The most distinctive feature of this site is an arginine on a target strand, a positive charge that a binder has to satisfy or at least avoid offending. The target is a trypsin-like serine protease from an unclassified member of the Sorangiineae, and the binder is an 80-residue miniprotein. Everything said here about structure and binding is a plausible but untested prediction from a structural model.

Target sequence: MTLCSGALVAPNLVLTARHCVAKAITTMPSCDADGRSHNGAHIGEDADPSAIVVYVGDRVQVDRDVPRARAVRTLHPTGHVLCDADVAYVILDRPITGVTILPLRLHDSVQSGDEVVPVGFGGGAANVIGQRRPRERSTVLAVGPAANQDTGAVLGPREFEVDAATCRGDSGGPAIDVHTGEIVGVVSRGGSCSAHGNHVYTRVDAYARLARVAFGAAEREAADVAQR

Starting binder sequence: MIIRIYKAMINGKWVEITEEEFRALKRRMDDNEKIPITETRRYRKDGKRYYREATIYPDAVDDNGNPIYLIMEEIEEEEE

Structure prediction before any mutation:
Amino acid sequence: MTLCSGALVAPNLVLTARHCVAKAITTMPSCDADGRSHNGAHIGEDADPSAIVVYVGDRVQVDRDVPRARAVRTLHPTGHVLCDADVAYVILDRPITGVTILPLRLHDSVQSGDEVVPVGFGGGAANVIGQRRPRERSTVLAVGPAANQDTGAVLGPREFEVDAATCRGDSGGPAIDVHTGEIVGVVSRGGSCSAHGNHVYTRVDAYARLARVAFGAAEREAADVAQR
Amino acid sequence: MIIRIYKAMINGKWVEITEEEFRALKRRMDDNEKIPITETRRYRKDGKRYYREATIYPDAVDDNGNPIYLIMEEIEEEEE
């Protein structure tokens, strides 16, 4: 069972990480600055969409709460390598209402020095999973292609590094630009939960075509459901 | 059994094409170094369950430079 975070970007559409819609991570990523893998494939088969359920709320208790929706389709970059490609969309069987839909930045990249807020359901120091927590304001340290000798991060062209600590369960959660309110990236991989730096995000703008296809598919799914 | 189907978006409609036609159009996209998209879906038809994995090529262009969507679908009937 994989536990991830995500962001509602349309009533029936969730943005998350590619590895969150796979059955399992089979090999931890080792990546170069060209976005290529040093160690082969990192994931195998996609999860069955029907095995993906979404919970909503400021305090989620997976063992008590009822899922608000279930996936019917997933969309992601083709391939089995997470380097430079760790992003996915999940189309839901029903709309989620009463939740703020967040805008995506699809036309511009983040830049080093930009301020962002990561949001996730990760465990934190108390290891309490399921609480929606905006993290402290954080800084984009680098945008790929780059290698950050101070932190050890190696970023492909579609990735950026944030100095915020991200924890287990934060994968797939958004980074939100403080000044614009736009989602600029999703959590892919990182160092220690307590470490500053070496937390790698996938740029959402680098996958604008994927977003367009996902929004179109979600819209068609909603129309199909309404006619039933 | 896995069934493979090739389609192109023509005049707003999905039209089944041959593998040869698909490869010709895909070669043009491969020269453009674009990233395909994988869509995974499960569905029922005529009382049977199917697993569908589609590879979508949204950045292909035809001979005139007009955008053309290509899809290669792989469909497998699931065991009950």

That arginine is the target's Arg73. The binder lays its third strand, residues 37 to 42, along the target strand running from Val72 to Pro77. Glu39 of the binder forms a salt bridge with Arg73, while the binder's Arg41 and Arg52 bring like charge close to it. Nearby, the target offers a greasy patch (Leu75, Leu210, Val213) and more positive charge at Arg158 and Arg209. Each round tests one or two swaps on the incumbent, the best design so far.

## Round 1: valine at position 37

What does valine in place of Ile37 do? This strand residue packs against the target's Leu75, Leu210 and Val213, and its backbone hydrogen-bonds to Thr78.

Prediction: binding is essentially unchanged, and the incumbent stays. Val37 still touches Leu75 and Leu210, while the binder's Pro58 picks up Val213. The likely reason is that valine is smaller but just as greasy.

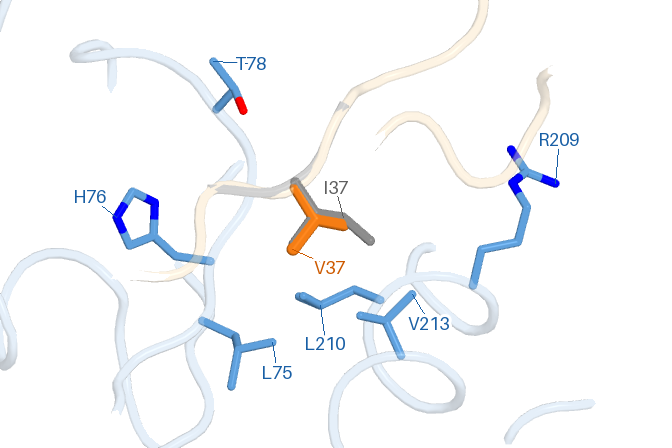
Valine in place of Ile37 on the binder, with the old side chain in gray, the new one in orange and the target's Leu75, His76, Thr78, Arg209, Leu210 and Val213 in blue. Dashes in these pictures mark polar contacts in a single prediction; the text goes by what most predictions agree on, which may be fewer bonds.

## Round 2: proline at position 39

Can proline stand in place of Glu39? The glutamate pairs with the target's Arg73 and also rests against Leu75.

Prediction: this swap ranks far worse, so the incumbent stays. The model gives no trustworthy placement for the variant, so no new contacts can be read. Proline carries no charge to answer Arg73, which probably contributes.

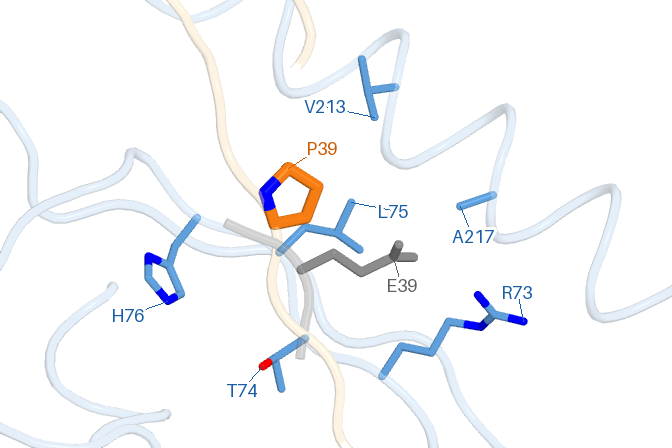
Proline in place of Glu39, laid onto the earlier design's pose, with the target's Arg73, Thr74, Leu75, His76, Val213 and Ala217.

## Round 3: lysines at positions 39 and 42

What if lysine replaces both Glu39 and Arg42? Glu39 holds its salt bridge to the target's Arg73 and its contact with Leu75; Arg42 packs against Asp48 and forms a salt bridge with it.

Prediction: the pair is expected to be a much weaker binder, and the incumbent is kept. The binding pose is too uncertain to interpret. Lysine at 39 would set positive charge against Arg73, a likely problem, though the two swaps were not separated here.

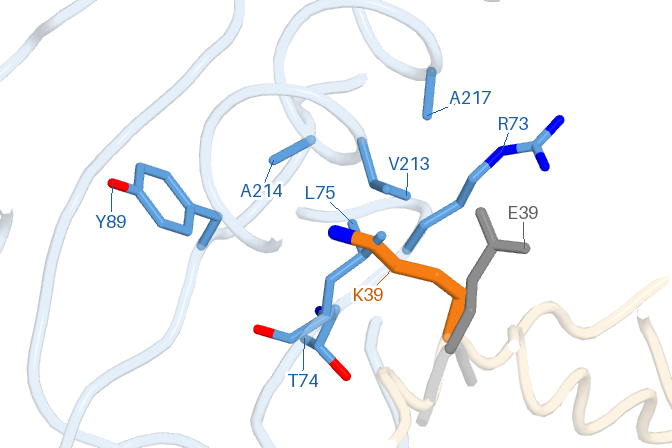
Lysine in place of Glu39, laid onto the earlier design's pose, with the target's Arg73, Thr74, Leu75, Tyr89, Val213, Ala214 and Ala217.

## Round 4: tyrosine at position 39

Could an aromatic ring do the job instead? Tyrosine goes in place of Glu39, the partner of the target's Arg73 and a neighbor of Leu75.

Prediction: binding is sharply reduced, and the incumbent remains. Again there is no dependable arrangement from which to read contacts. Tyrosine offers size and a ring but no negative charge for Arg73, which may be what is missed.

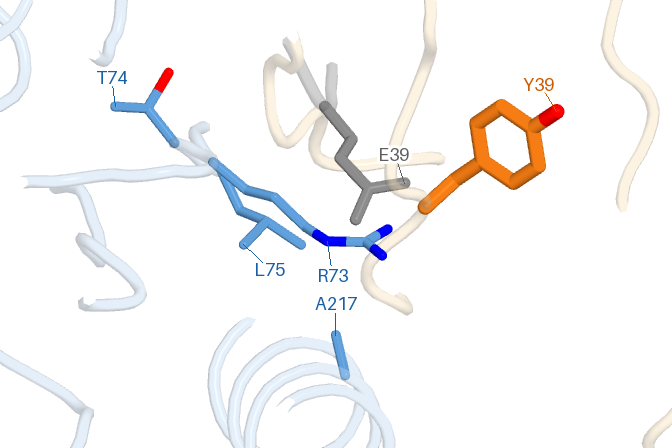
Tyrosine in place of Glu39, laid onto the earlier design's pose, with the target's Arg73, Thr74, Leu75 and Ala217.

## Round 5: asparagine at position 37

How does the greasy patch take to a polar side chain? Asparagine replaces Ile37, which sits against the target's Leu75, Leu210 and Val213 and hydrogen-bonds to Thr78 through its backbone.

Prediction: the variant ranks far worse, leaving the incumbent in place. Its pose cannot be relied on. Asparagine is polar, and placing it among these hydrophobic residues is probably costly, whereas valine was tolerated.

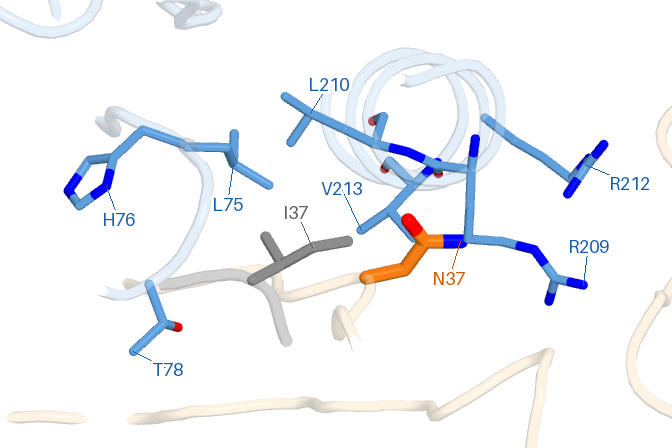
Asparagine in place of Ile37, laid onto the earlier design's pose, with the target's Leu75, His76, Thr78, Arg209, Leu210, Arg212 and Val213.

## Round 6: arginine at position 39

What follows from arginine in place of Glu39? The swap reverses the charge of the residue that pairs with the target's Arg73 and touches Leu75.

Prediction: the swap is predicted to diminish binding severely, and the incumbent holds. No reliable contacts emerge for Arg39. Like charges repel, so arginine facing arginine is a reasonable suspect.

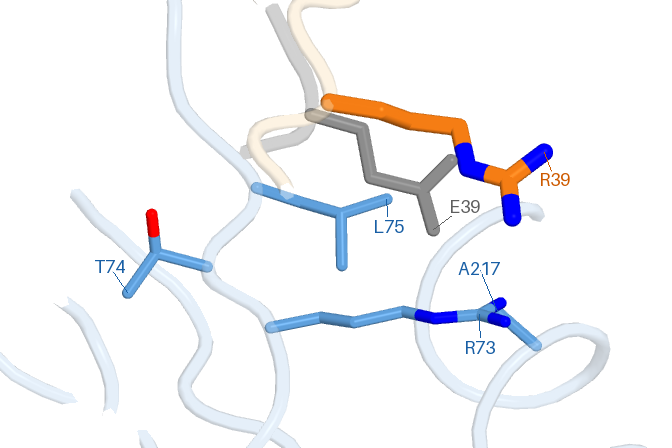
Arginine in place of Glu39, with the target's Arg73, Thr74, Leu75 and Ala217.

## Round 7: alanine at position 34

Does a loop residue without a steady target contact matter? Alanine takes the place of the binder's Lys34, which has no lasting partner on the target.

Prediction: the variant ranks better and becomes the new incumbent. Ala34 has no steady contact either, so the contacts do not explain the gain.

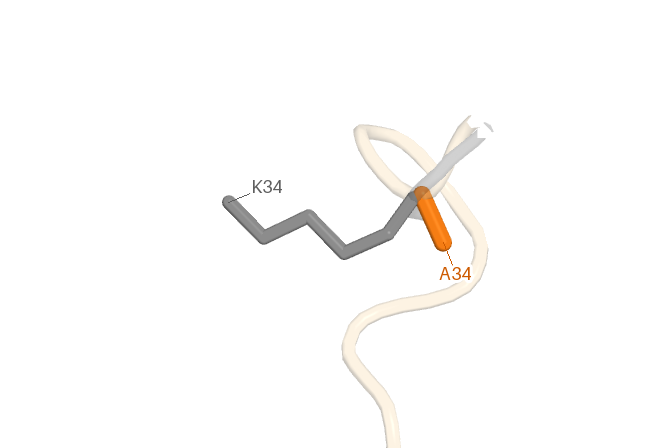
Alanine in place of Lys34, with no target residue close enough to be drawn.

## Round 8: aspartate at position 35

Next door in the same loop, what does aspartate do in place of Ile35? The isoleucine packs against the target's Arg158 and Tyr207.

Prediction: this is expected to be a stronger binder, and it takes over as the incumbent, now carrying Ala34 and Asp35. Asp35 forms salt bridges with the target's Arg158 and Arg209 and packs against the latter. A negative charge probably suits this positive corner better than a greasy side chain.

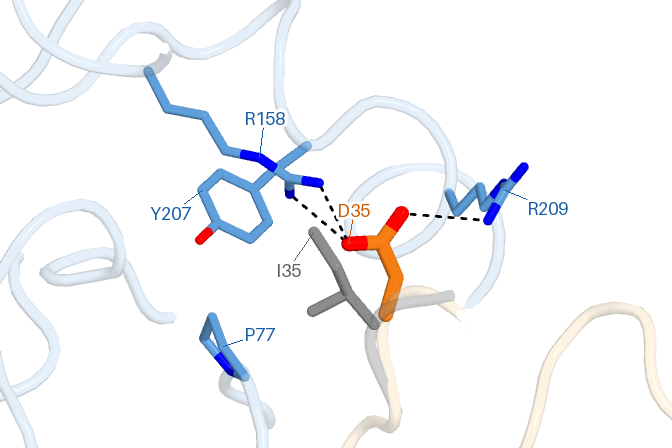
Aspartate in place of Ile35, with the target's Pro77, Arg158, Tyr207 and Arg209.

## Round 9: serine at position 59

Is a small polar residue enough near Arg209? Serine replaces the binder's Asp59, a loop residue with a salt bridge to that target arginine.

Prediction: binding is reduced, and the incumbent stays. Ser59 keeps a hydrogen bond to Arg209, the backbone of the binder's Glu33 adds another, and Tyr69 gains contact with Val213. Arg52 also comes near the target's Arg73, like charge to like. Losing the aspartate's charge is the likeliest cost.

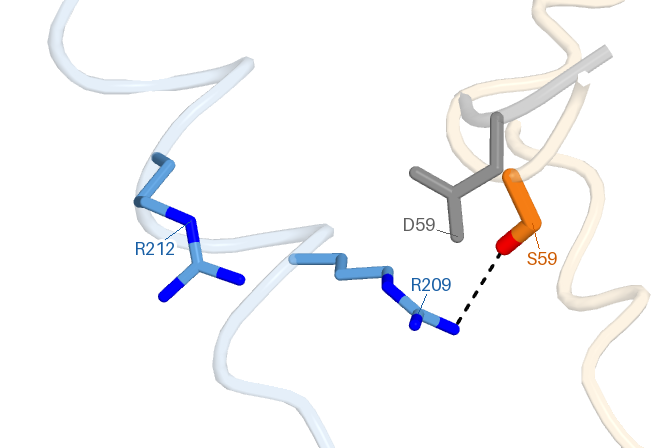
Serine in place of Asp59, with the target's Arg209 and Arg212.

## Round 10: tyrosine at position 34, valine at position 39

What do two swaps do together, tyrosine in place of Ala34 and valine in place of Glu39? Ala34 only grazes the target's Arg209, while Glu39 holds Arg73 and packs on Leu75.

Prediction: the double variant ranks far worse, and the incumbent is retained. With no credible pose, neither new side chain can be assigned contacts. Valine cannot supply the charge that paired with Arg73, but tyrosine's share in the loss is unknown.

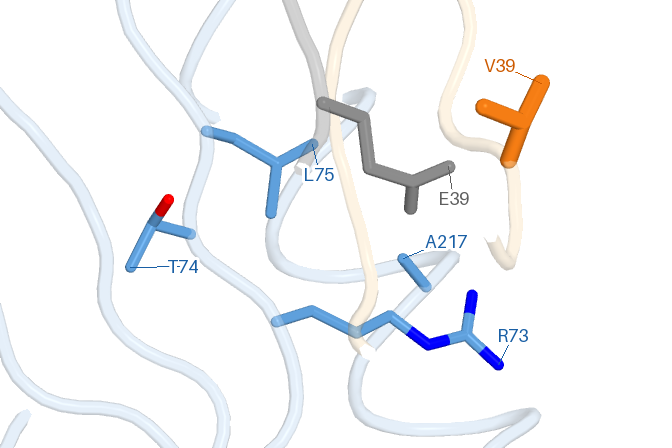
Valine in place of Glu39, laid onto the earlier design's pose, with the target's Arg73, Thr74, Leu75 and Ala217.

## Round 11: alanine at position 39, tyrosine at position 42

Here alanine replaces Glu39 and tyrosine replaces Arg42. How much rests on those two? Glu39 pairs with the target's Arg73 and packs on Leu75; Arg42 pairs with Asp48 and shares a backbone hydrogen bond with Val72.

Prediction: binding is reduced by a large margin, so the incumbent stands. The model does not settle on a convincing pose. Both swaps remove a charge that had an opposite partner, a likely cause, though their shares cannot be divided.

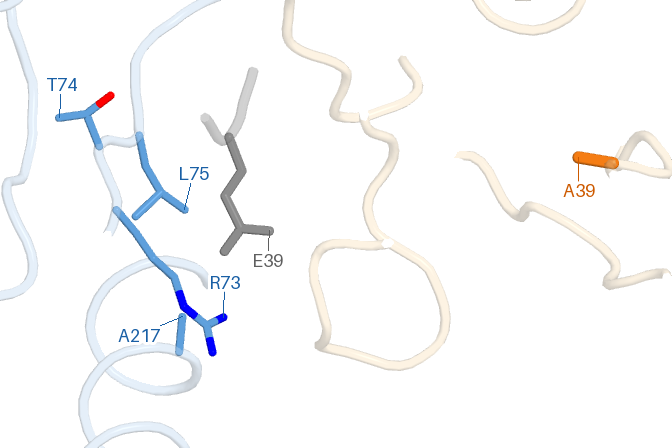
Alanine in place of Glu39, laid onto the earlier design's pose, with the target's Arg73, Thr74, Leu75 and Ala217.

## Round 12: lysine at position 51, leucine at position 59

Suppose lysine replaces Tyr51 and leucine replaces Asp59. What changes? Tyr51 packs against the target's Asp48, and Asp59 forms a salt bridge with Arg209.

Prediction: the pair ranks worse, and the incumbent keeps its place. Lys51 finds no steady partner and Leu59 only brushes Arg209. Asp35 also loses its hold on Arg209, although Pro58's backbone now hydrogen-bonds there and Tyr69 reaches Val213. Arg52 again nears Arg73. Leucine's lack of charge may be part of the cost, but the swaps came together.

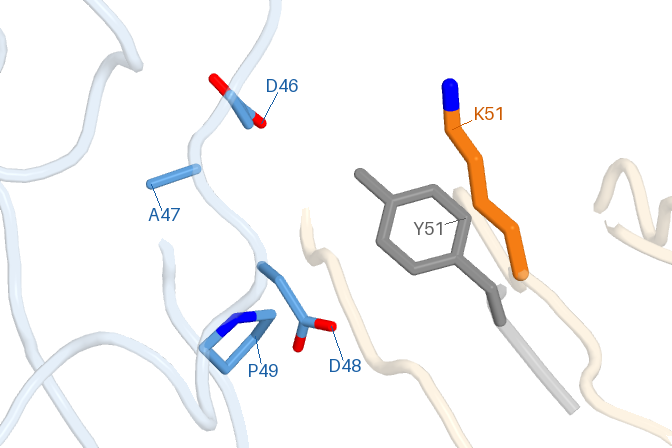
Lysine in place of Tyr51, with the target's Asp46, Ala47, Asp48 and Pro49.

## Round 13: tyrosines at positions 39 and 41

Can two tyrosines flank the key arginine? They replace Glu39, which pairs with the target's Arg73 and touches Leu75, and Arg41, which packs on Arg73 despite sharing its charge.

Prediction: the double swap is expected to be a far weaker binder, and the incumbent remains. No contacts can be trusted. Removing Glu39's negative charge is a probable contributor; the effect of Tyr41 alone stays open.

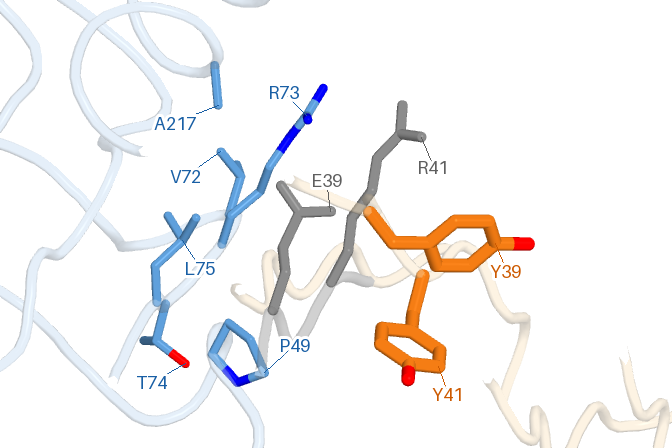
Tyrosines in place of Glu39 and Arg41, laid onto the earlier design's pose, with the target's Pro49, Val72, Arg73, Thr74, Leu75 and Ala217.

## Round 14: arginine at position 39, again

Does the improved loop change the answer for arginine in place of Glu39? The glutamate still pairs with the target's Arg73 and packs on Leu75.

Prediction: the swap again ranks far worse, and the incumbent stays. As before, the pose is unreliable. Repulsion between like charges remains the simplest inference.

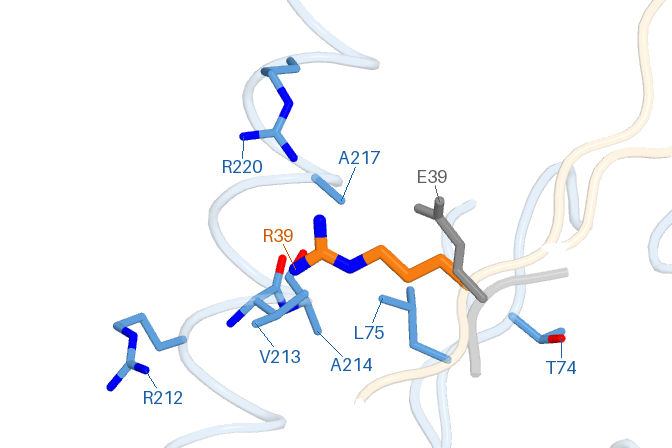
Arginine in place of Glu39, laid onto the earlier design's pose, with the target's Thr74, Leu75, Arg212, Val213, Ala214, Ala217 and Arg220.

## Round 15: valine at position 37, glutamate at position 41

What happens when valine replaces Ile37 and glutamate replaces Arg41? Ile37 packs on the target's Leu210 and Val213, with a backbone hydrogen bond to Thr78; Arg41 lies against Arg73, like charge beside like.

Prediction: the pair is predicted to boost binding and becomes the incumbent. Val37 keeps those contacts and adds Leu75, while Glu41 forms a salt bridge with Arg73. The binder's Ile56 and Pro58 also reach Val213. Turning a like-charge contact into an opposite-charge one is the likely help, though no round tests Glu41 alone.

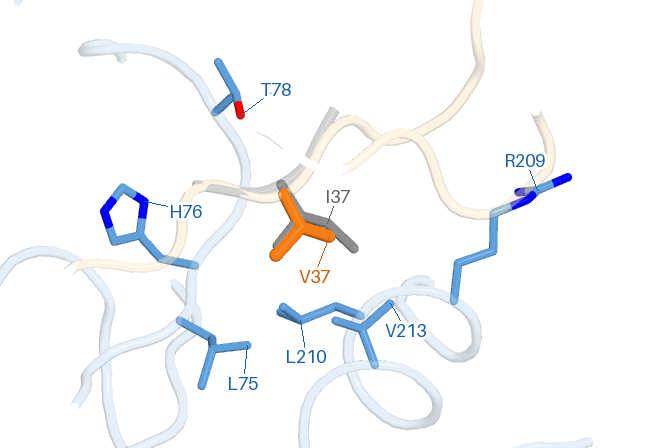
Valine in place of Ile37, with the target's Leu75, His76, Thr78, Arg209, Leu210 and Val213.

## The final design

The last incumbent is the overall best, and it ranks far better than the start. It carries Ala34, Asp35, Val37 and Glu41.

Final binder sequence: MIIRIYKAMINGKWVEITEEEFRALKRRMDDNEADPVTETERYRKDGKRYYREATIYPDAVDDNGNPIYLIMEEIEEEEE

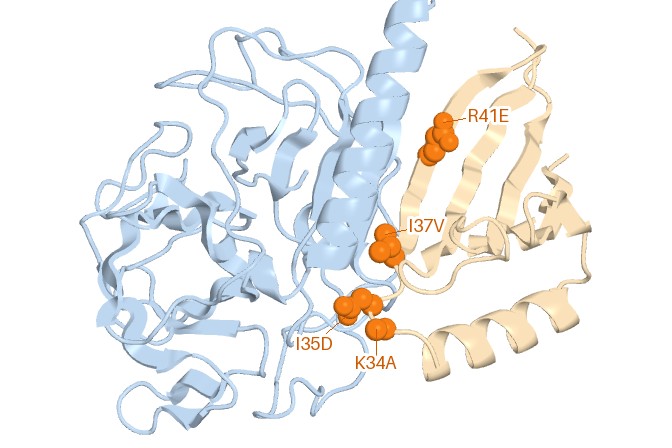
The whole final complex, with the target in pale blue, the binder in pale orange and the side chains that differ from the start as orange spheres.

## What this target wants from a binder

The predictions favor negative charge opposite the target's arginines. Position 39 is the clearest case: every replacement tried for glutamate ranks far worse, whether positive, aromatic, small or greasy, although some came with a second swap. Glutamate at 41 may add to the grip on Arg73, but it arrived together with Val37. In the loops, aspartate is favored at 35, near Arg158 and Arg209, and at 59, where serine ranks worse and leucine does too in a paired swap.

Position 37 needs a medium-sized greasy side chain against Leu75, Leu210 and Val213. Isoleucine and valine rank about equally there, and asparagine fails badly. At 42, keeping arginine opposite Asp48 looks prudent, but it was only ever changed alongside Glu39. Position 34 favors alanine over lysine for reasons the contacts do not show.

What to avoid, then, is positive or uncharged side chains at 39 and polar ones at 37. The strand's backbone hydrogen bonds to Thr74, His76 and Thr78 persist in the final design and seem worth preserving, though no round tests them directly.